Mutating a nanobody against a DeoR-type helix-turn-helix protein

The chemical problem at this site was its mixed character. The target, an HTH deoR-type domain-containing protein from Enterobacterales, presented flexible, positively charged arginines alongside aliphatic and aromatic side chains. A binder had to cover nonpolar surface without stripping water from charged groups and leaving them unpaired.

The target sequence: MARMATMKASRCRQRVTGQGERLIRLTMALFYGQTISVRYIIRQFDVSPRTARRDLTHLAFVLESAGPHRWRLAPSLKP

The starting binder, a 120-residue nanobody: ELQLVESGGGLVQAGGSLTVSCAASGDVDKFLSMGWSRQAPGKERELVAEINLYGFIKYADTVKGRFTISRDNAKNTLYLQMNSLKPEDTAMYYCAATYIDEDGDRAIHWGQGTQVTVSG

The predicted pose of the binder on its target:
């Protein structure tokens, strides 16, 4: 009853997570030791590959490689 | 498709100045950074200057204080102003853009280069 209405409303409205929210949540995941990838971003936020690559591009200057296709937090770059 | 086209190279006297340009077209929104590298005959290609999408700039020690990188976002054009040129600056100058490829890895797209020759 309530479960059905909640599921239906969620699906029908299709919540679009804004880039700012995605970047904050990704940054927090990285600080807690999570590695990320384009595939991870697609699954976590239900975004297109192009959107996921864009998000990764905005974070890349604070990231280092964690293996093929995967990234983790790197030390801050000094100006 | 992404294209980088360099221009502005040429012959200049030692102590002179020259500006090289790189016009970017195609899918330019994906760049992490853009920059200039150079390769002299018989030497390895070396980074000269780089500017990232947040405006942070790096220079090679050999050009600091003499070269200035800048970007005109409206024209999608990258510039390298080279002052106080020395014969050692003679090289092919390549524009490069770093981006995240379809596999989620860092990749570099290179231009074809513009020759800078410093005489004297």
């Amino acid at each position: 009853m309530a479960r059905m209405a909640t599921m239906k409303a969620s699906r029908c409205r299709q919540r679009v997570t804004g880039q700012g929210e995605r970047l904050i949540r990704l940054t927090m995941a990285l600080f807690y030791g999570q590695t990320i990838s384009v595939r991870y971003i697609i699954r976590q936020f239900d975004v297109s590959p192009r959107t996921a690559r864009r998000d990764l591009t905005h974070l890349a200057f604070v990231l280092e490689s964690a293996g093929p296709h995967r990234w983790r937090l790197a030390p801050s770059l000094k100006p | 498709e992404l294209q980088l086209v360099e221009s502005g190279g040429g012959l200049v006297q030692a102590g002179g100045s020259l500006t090289v340009s790189c016009a970017a077209s195609g899918d330019v929104d994906k760049f992490l950074s853009m920059g200039w590298s150079r390769q002299a005959p018989g030497k390895e290609r070396e980074l000269v200057a780089e500017i990232n999408l947040y405006g942070f700039i790096k220079y090679a020690d050999t050009v600091k204080g003499r070269f200035t990188i800048s970007r005109d976002n409206a024209k999608n054009t990258l510039y390298l102003q080279m002052n106080s040129l020395k014969p050692e600056d003679t090289a092919m100058y390549y524009c490069a853009a770093t981006y995240i490829d379809e596999d989620g890895d860092r990749a570099i797209h290179w231009g074809q280069g513009t020759q800078v020759t410093v005489s004297g």

Numbering runs sequentially along each chain, without an antibody scheme. All structures and changes in binding here were computed, and none was measured. The starting design had no reliable predicted pose and served as the initial running best.

Think of I100P with D105E, both in the binder's CDR3, as a predicted downgrade to binding. Proline restricted the backbone and glutamate lengthened an acidic side chain, but neither design had a dependable pose from which to read a cause.

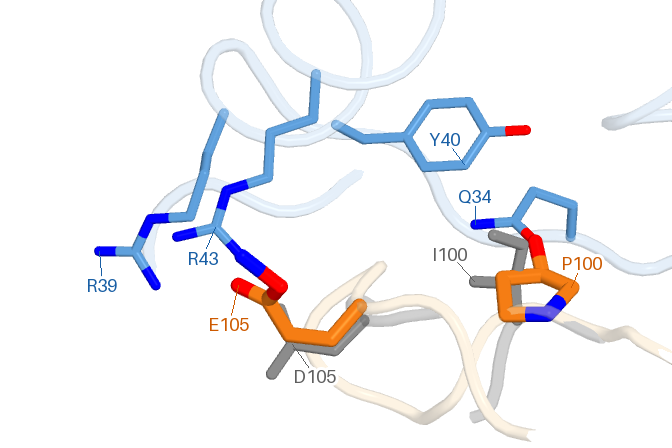
I100P and D105E, with the old binder laid onto the new pose, showing old side chains in gray, new ones in orange and target Q34, R39, Y40 and R43 in blue. In every panel, a dashed line is a polar contact in that particular model; a bond that most other predictions lack is treated as absent in the text.

The F31Y plus D105K mutant showed poorer predicted binding than the start. It added a hydroxyl to a CDR1 ring and reversed a charge in CDR3. Its placement remained uncertain, so no contact explained the decline.

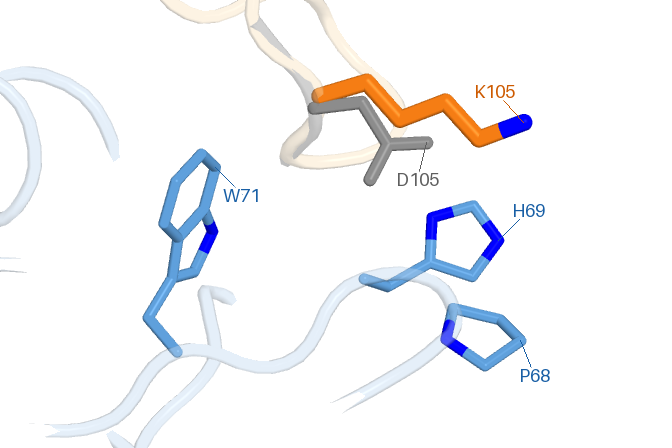
D105K with target P68, H69 and W71.

In the presence of Y54L and D105Q, modelled binding appeared diminished. An aromatic residue in CDR2 became aliphatic and the CDR3 aspartate became a neutral amide, again without a trustworthy pose to interpret.

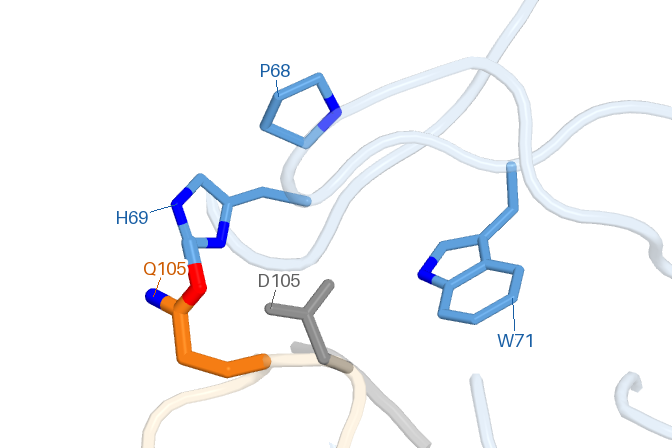
D105Q with target P68, H69 and W71.

The thing to know about I100Q with R106Y is that the pair weakened the predicted interaction. CDR3 traded a hydrophobic side chain for a polar one and a positive charge for an aromatic ring. The complex was too uncertain to say which mattered.

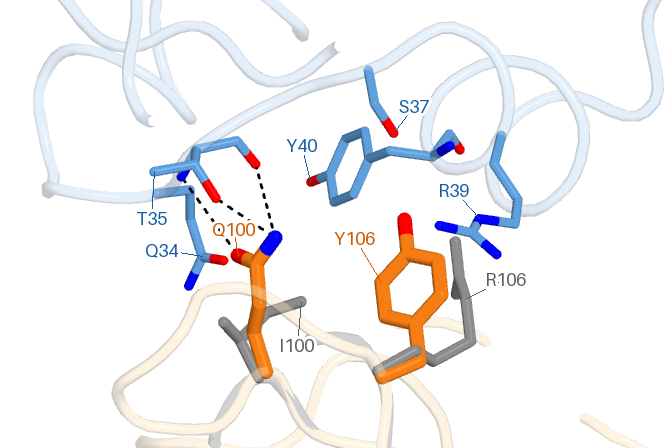
I100Q and R106Y, with the old binder laid onto the new pose, and target Q34, T35, S37, R39 and Y40.

Predicted binding under Y54I and R106S was impaired. Both mutations shrank large side chains, one in CDR2 and one in CDR3, and the nanobody still found no settled position on the target.

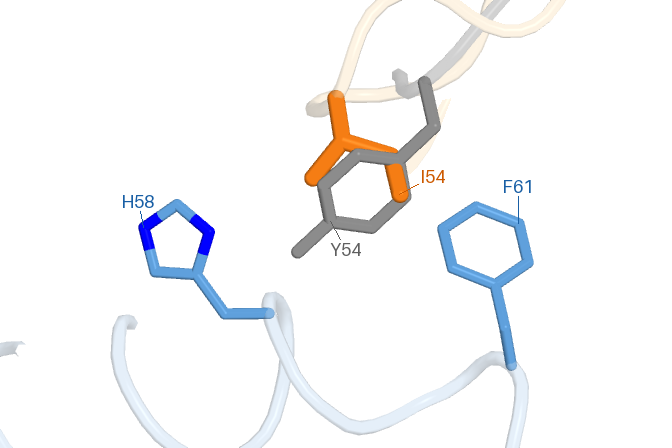
Y54I with target H58 and F61.

Think of L32H with R106I as a step down in computed binding. CDR1 became more polar and CDR3 more hydrophobic, with no reliable contacts on either side of the comparison. The starting design remained the running best.

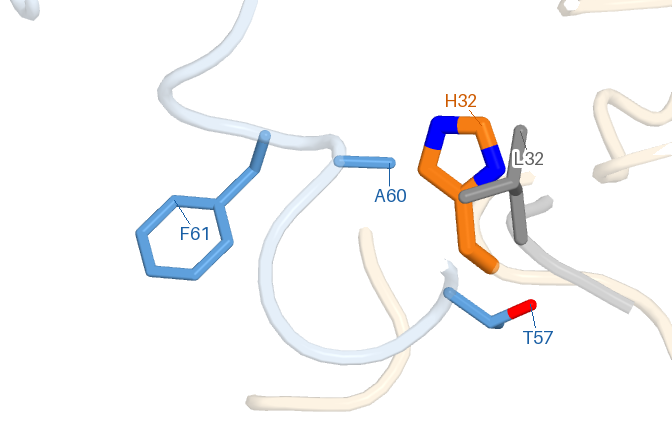
L32H with target T57, A60 and F61.

The K30Y plus G104L mutant showed weaker predicted binding. It replaced a CDR1 lysine with a ring and gave a flexible CDR3 glycine a bulky side chain. The pose stayed unresolved, as did the cause.

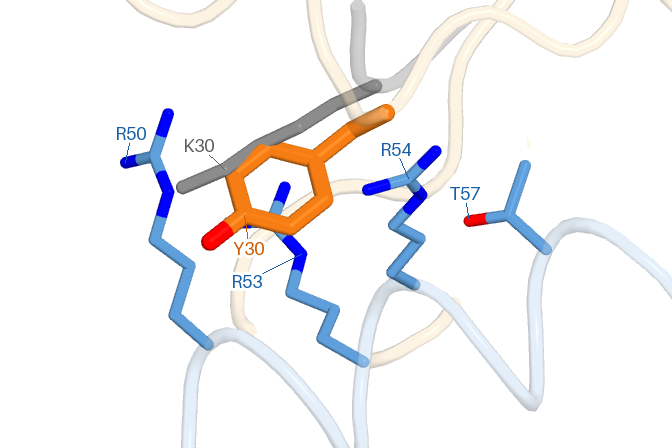
K30Y with target R50, R53, R54 and T57.

With K30T and F31I in CDR1, modelled binding appeared greatly enhanced. Where the start had offered no dependable contacts, binder T30 now rested against target R53, while binder I31 just grazed target T57. Removing a lysine near the target's arginines plausibly relieved repulsion. However, the K30Y mutant had removed the same charge without benefit, so side-chain size or the accompanying mutations probably mattered too. Both mutations were carried forward in the new running best.

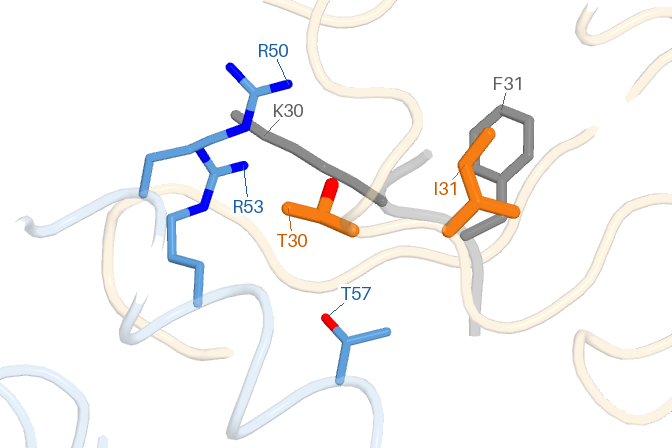
K30T and F31I with target R50, R53 and T57.

The thing to know about G104Q with D105S is that it sharply weakened the predicted interaction. In the running best, binder G104 made a backbone hydrogen bond to target W71, and binder D105 lay against target H69, hydrogen bonding to both its side chain and its backbone. The mutant lost its reliable pose altogether. This stretch of CDR3 may have needed glycine's compactness and backbone freedom, aspartate's hydrogen bonds, or both.

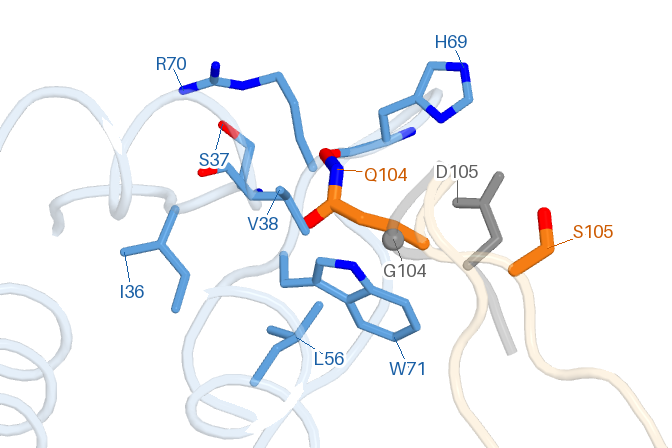
G104Q and D105S with target residues including V38, L56, H69 and W71.

Predicted binding under Y54R and D101N was improved. In CDR2, Y54 had leaned on target F61 and hydrogen bonded to the backbone of target H58, whereas the new arginine kept only the F61 contact. In CDR3, N101 preserved the backbone hydrogen bond that D101 had made to target R53, and neighbouring binder I100 gained packing against that arginine. Arginine can sit favourably against an aromatic ring, and neutralizing position 101 may have let CDR3 settle differently, but the effects were not separated. This mutant became the running best.

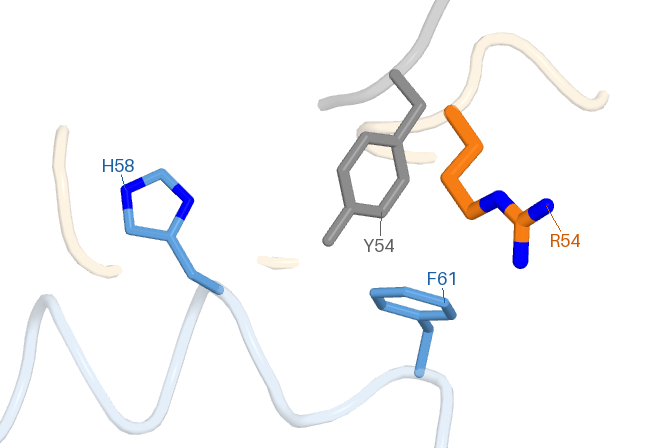
Y54R with target H58 and F61.

Think of binder R54E with I100V as a large downgrade to predicted binding. Glutamate only brushed target F61, where arginine had packed. Binder V100 kept the backbone hydrogen bond to target R53 and the contact with T57, but packed against target L56 in place of R53. A carboxylate is a poor partner for an aromatic face, and valine has less reach than isoleucine, so either mutation could have contributed.

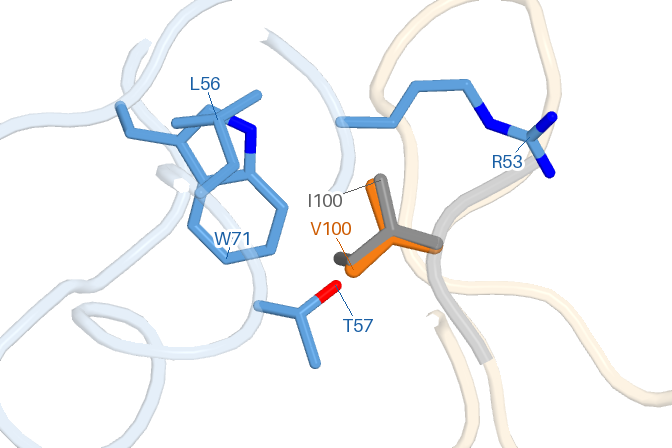
I100V with target R53, L56, T57 and W71.

The L53G plus D105S mutant showed much poorer predicted binding. Binder L53 in CDR2 had touched target T57 only lightly, and glycine made no lasting contact. In CDR3, serine lost the aspartate's hydrogen bonds to target H69 and scarcely reached that residue. This was the more conspicuous loss, and it echoed the earlier D105S mutant, although glycine could also have loosened CDR2.

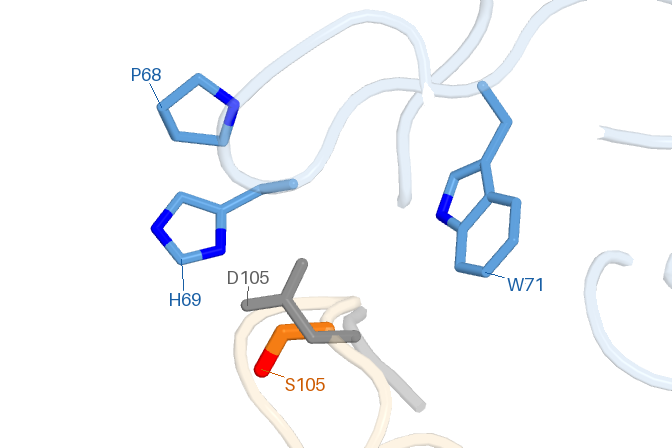
D105S with target P68, H69 and W71.

In the presence of L32T and G104W, computed binding appeared severely diminished. Binder L32 had sat against target T57 and A60, and binder G104 had made its backbone hydrogen bond to target W71. The mutant could no longer be placed with confidence. Tryptophan may have been too large for the glycine's position, consistent with the leucine and glutamine mutants there, while threonine offered CDR1 less nonpolar surface.

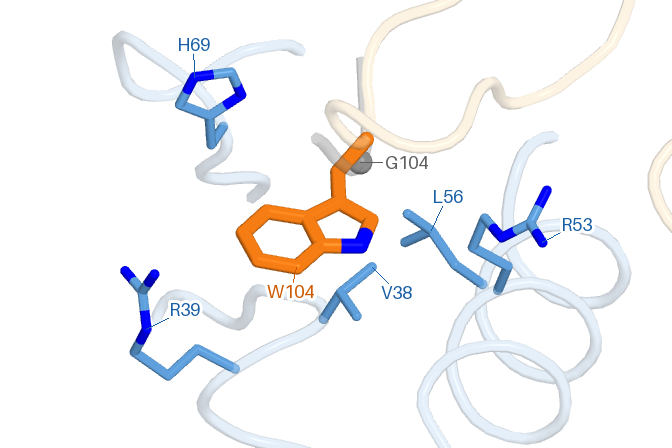
G104W with target V38, R39, R53, L56 and H69.

The thing to know about L32I with D103E is that it strengthened the predicted interaction. Isoleucine covered target T57 and A60 as leucine had, and glutamate in CDR3 retained the aspartate's packing and backbone hydrogen bond with target H69. The gains came elsewhere: binder T30 formed a backbone hydrogen bond to target T57, and binder I100 added contact with target L56. These conservative mutations may have subtly reseated the loops. Both were kept in the new running best.

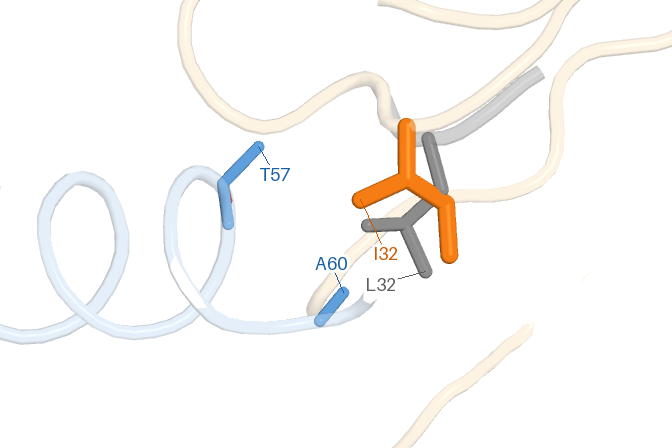
L32I with target T57 and A60.

Predicted binding under the CDR2 mutations R54G and F56S was badly impaired. Binder R54 had rested on target F61 and binder F56 on target P79, and neither replacement held a steady contact. Farther away, packing was lost between binder D27 and target R50, and between binder I100 and target R53. The large CDR2 side chains therefore seemed to help position the other loops as well.

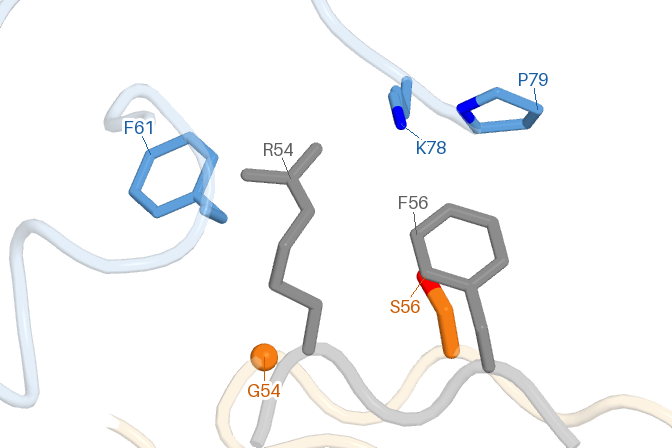
R54G and F56S with target F61, K78 and P79.

Think of V28I with F56N as a downgrade to modelled binding. Position 28 in CDR1 only skimmed target R50 with either side chain, whereas asparagine at binder position 56 gave up the contact with target P79. Aromatic rings pack well against proline, so losing the phenylalanine was the likelier cause.

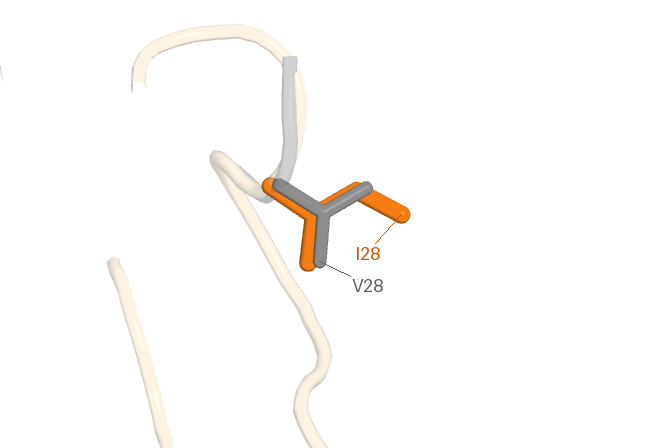
V28I, with no target residue near enough to be drawn.

The D105W plus R106V mutant showed far poorer predicted binding. Tryptophan lay against target P68 and H69 and still hydrogen bonded to H69, but lacked the aspartate's bond to that residue's backbone. Valine kept the arginine's packing against target W71 while losing its hydrogen bond to the backbone of target A60. In CDR1, D27 stopped packing against target R50 and T30 lost its bond to target T57. Added bulk, and removal of a positive charge near target K78, apparently did not make up for those losses.

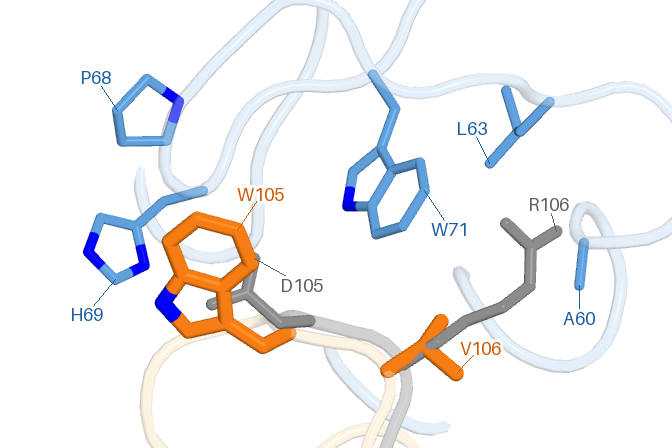
D105W and R106V with target A60, L63, P68, H69 and W71.

With R54Y and F56N in the binder, predicted binding appeared diminished. The restored tyrosine packed against target F61 and regained its hydrogen bond to the backbone of target H58, but N56 again failed to hold target P79. Both mutants carrying F56N had now fallen behind, which pointed to the phenylalanine without isolating it.

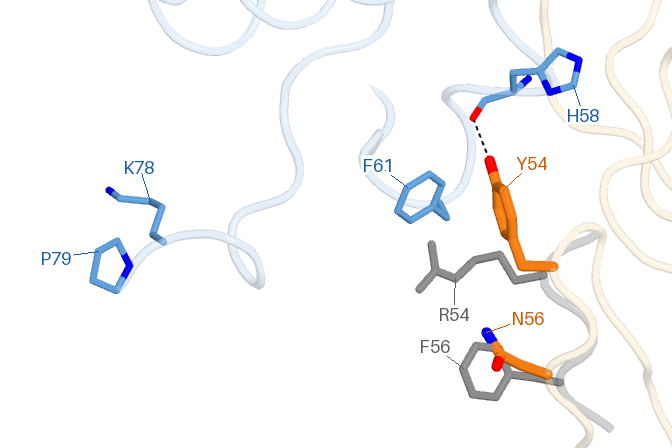
R54Y and F56N with target H58, F61, K78 and P79.

Predicted binding under I32L and R106K was roughly preserved. Leucine met target T57 and A60 just as isoleucine had. Lysine kept the contact with target W71, losing both the hydrogen bond to the backbone of target A60 and the close approach to positively charged target K78, changes that may have offset each other. The tolerance of leucine also cautioned against crediting L32I alone for the earlier gain. The running best stayed as it was.

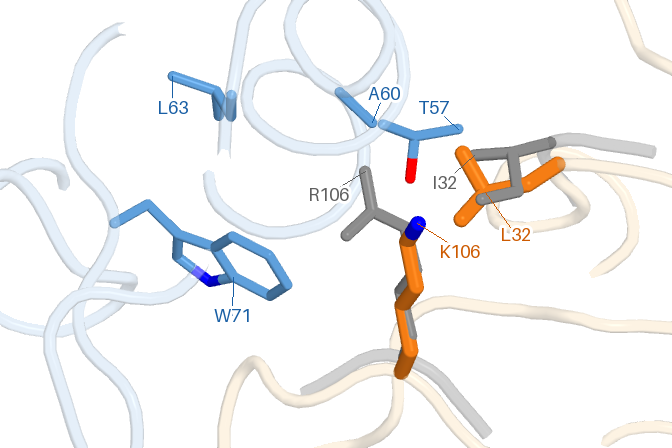
R106K and I32L with target T57, A60, L63 and W71.

The best design overall carried K30T, F31I, L32I, Y54R, D101N and D103E. It had a confidently modelled interface and was predicted to bind far better than the start.

Its sequence: ELQLVESGGGLVQAGGSLTVSCAASGDVDTIISMGWSRQAPGKERELVAEINLRGFIKYADTVKGRFTISRDNAKNTLYLQMNSLKPEDTAMYYCAATYINEEGDRAIHWGQGTQVTVSG

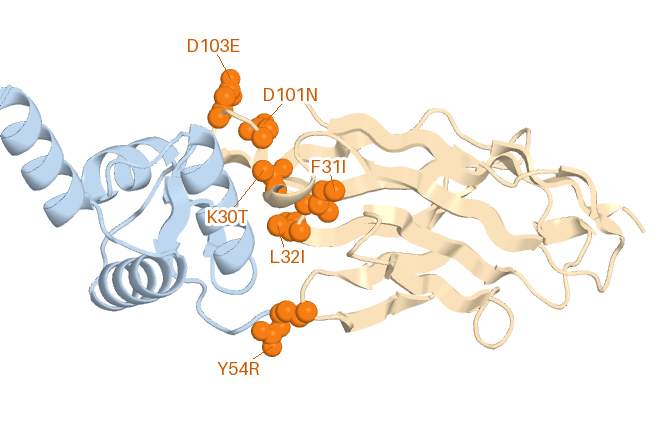
The whole final complex, with the target in pale blue, the binder in pale orange and side chains that differ from the start as orange spheres.

For this target, the predictions favored a CDR1 that complemented the arginine-rich helix. Binder D27 formed salt bridges with target R50 and R53, binder D29 did so with target R50 and R54, and binder G26 added a backbone hydrogen bond to target R50, although these positions were never varied. Beside them, the preferred combination was a small, neutral T30 with I31, followed by isoleucine or leucine at position 32 to cover target T57 and A60.

In CDR2, the predictions favored large side chains able to pack against rings: arginine at position 54 for target F61, with tyrosine also making that contact, and phenylalanine at position 56 for target P79. In the final model, binder L53 lay against target T57 and binder N52 hydrogen bonded to the backbone of target P79. In CDR3, they favored hydrophobic I100 against target R53, L56 and T57, backbone hydrogen bonds from N101, E103 and G104, aspartate at position 105 for target H69, and a long arginine or lysine at position 106 against target W71.

Because mutations always came in pairs, the preferences at single positions remained inferences. With that limit, the predictions argued against keeping the original K30 and F31 together, placing an acid or glycine at binder position 54, putting a small polar residue at 56, adding bulk at 104, or replacing I100 or D105.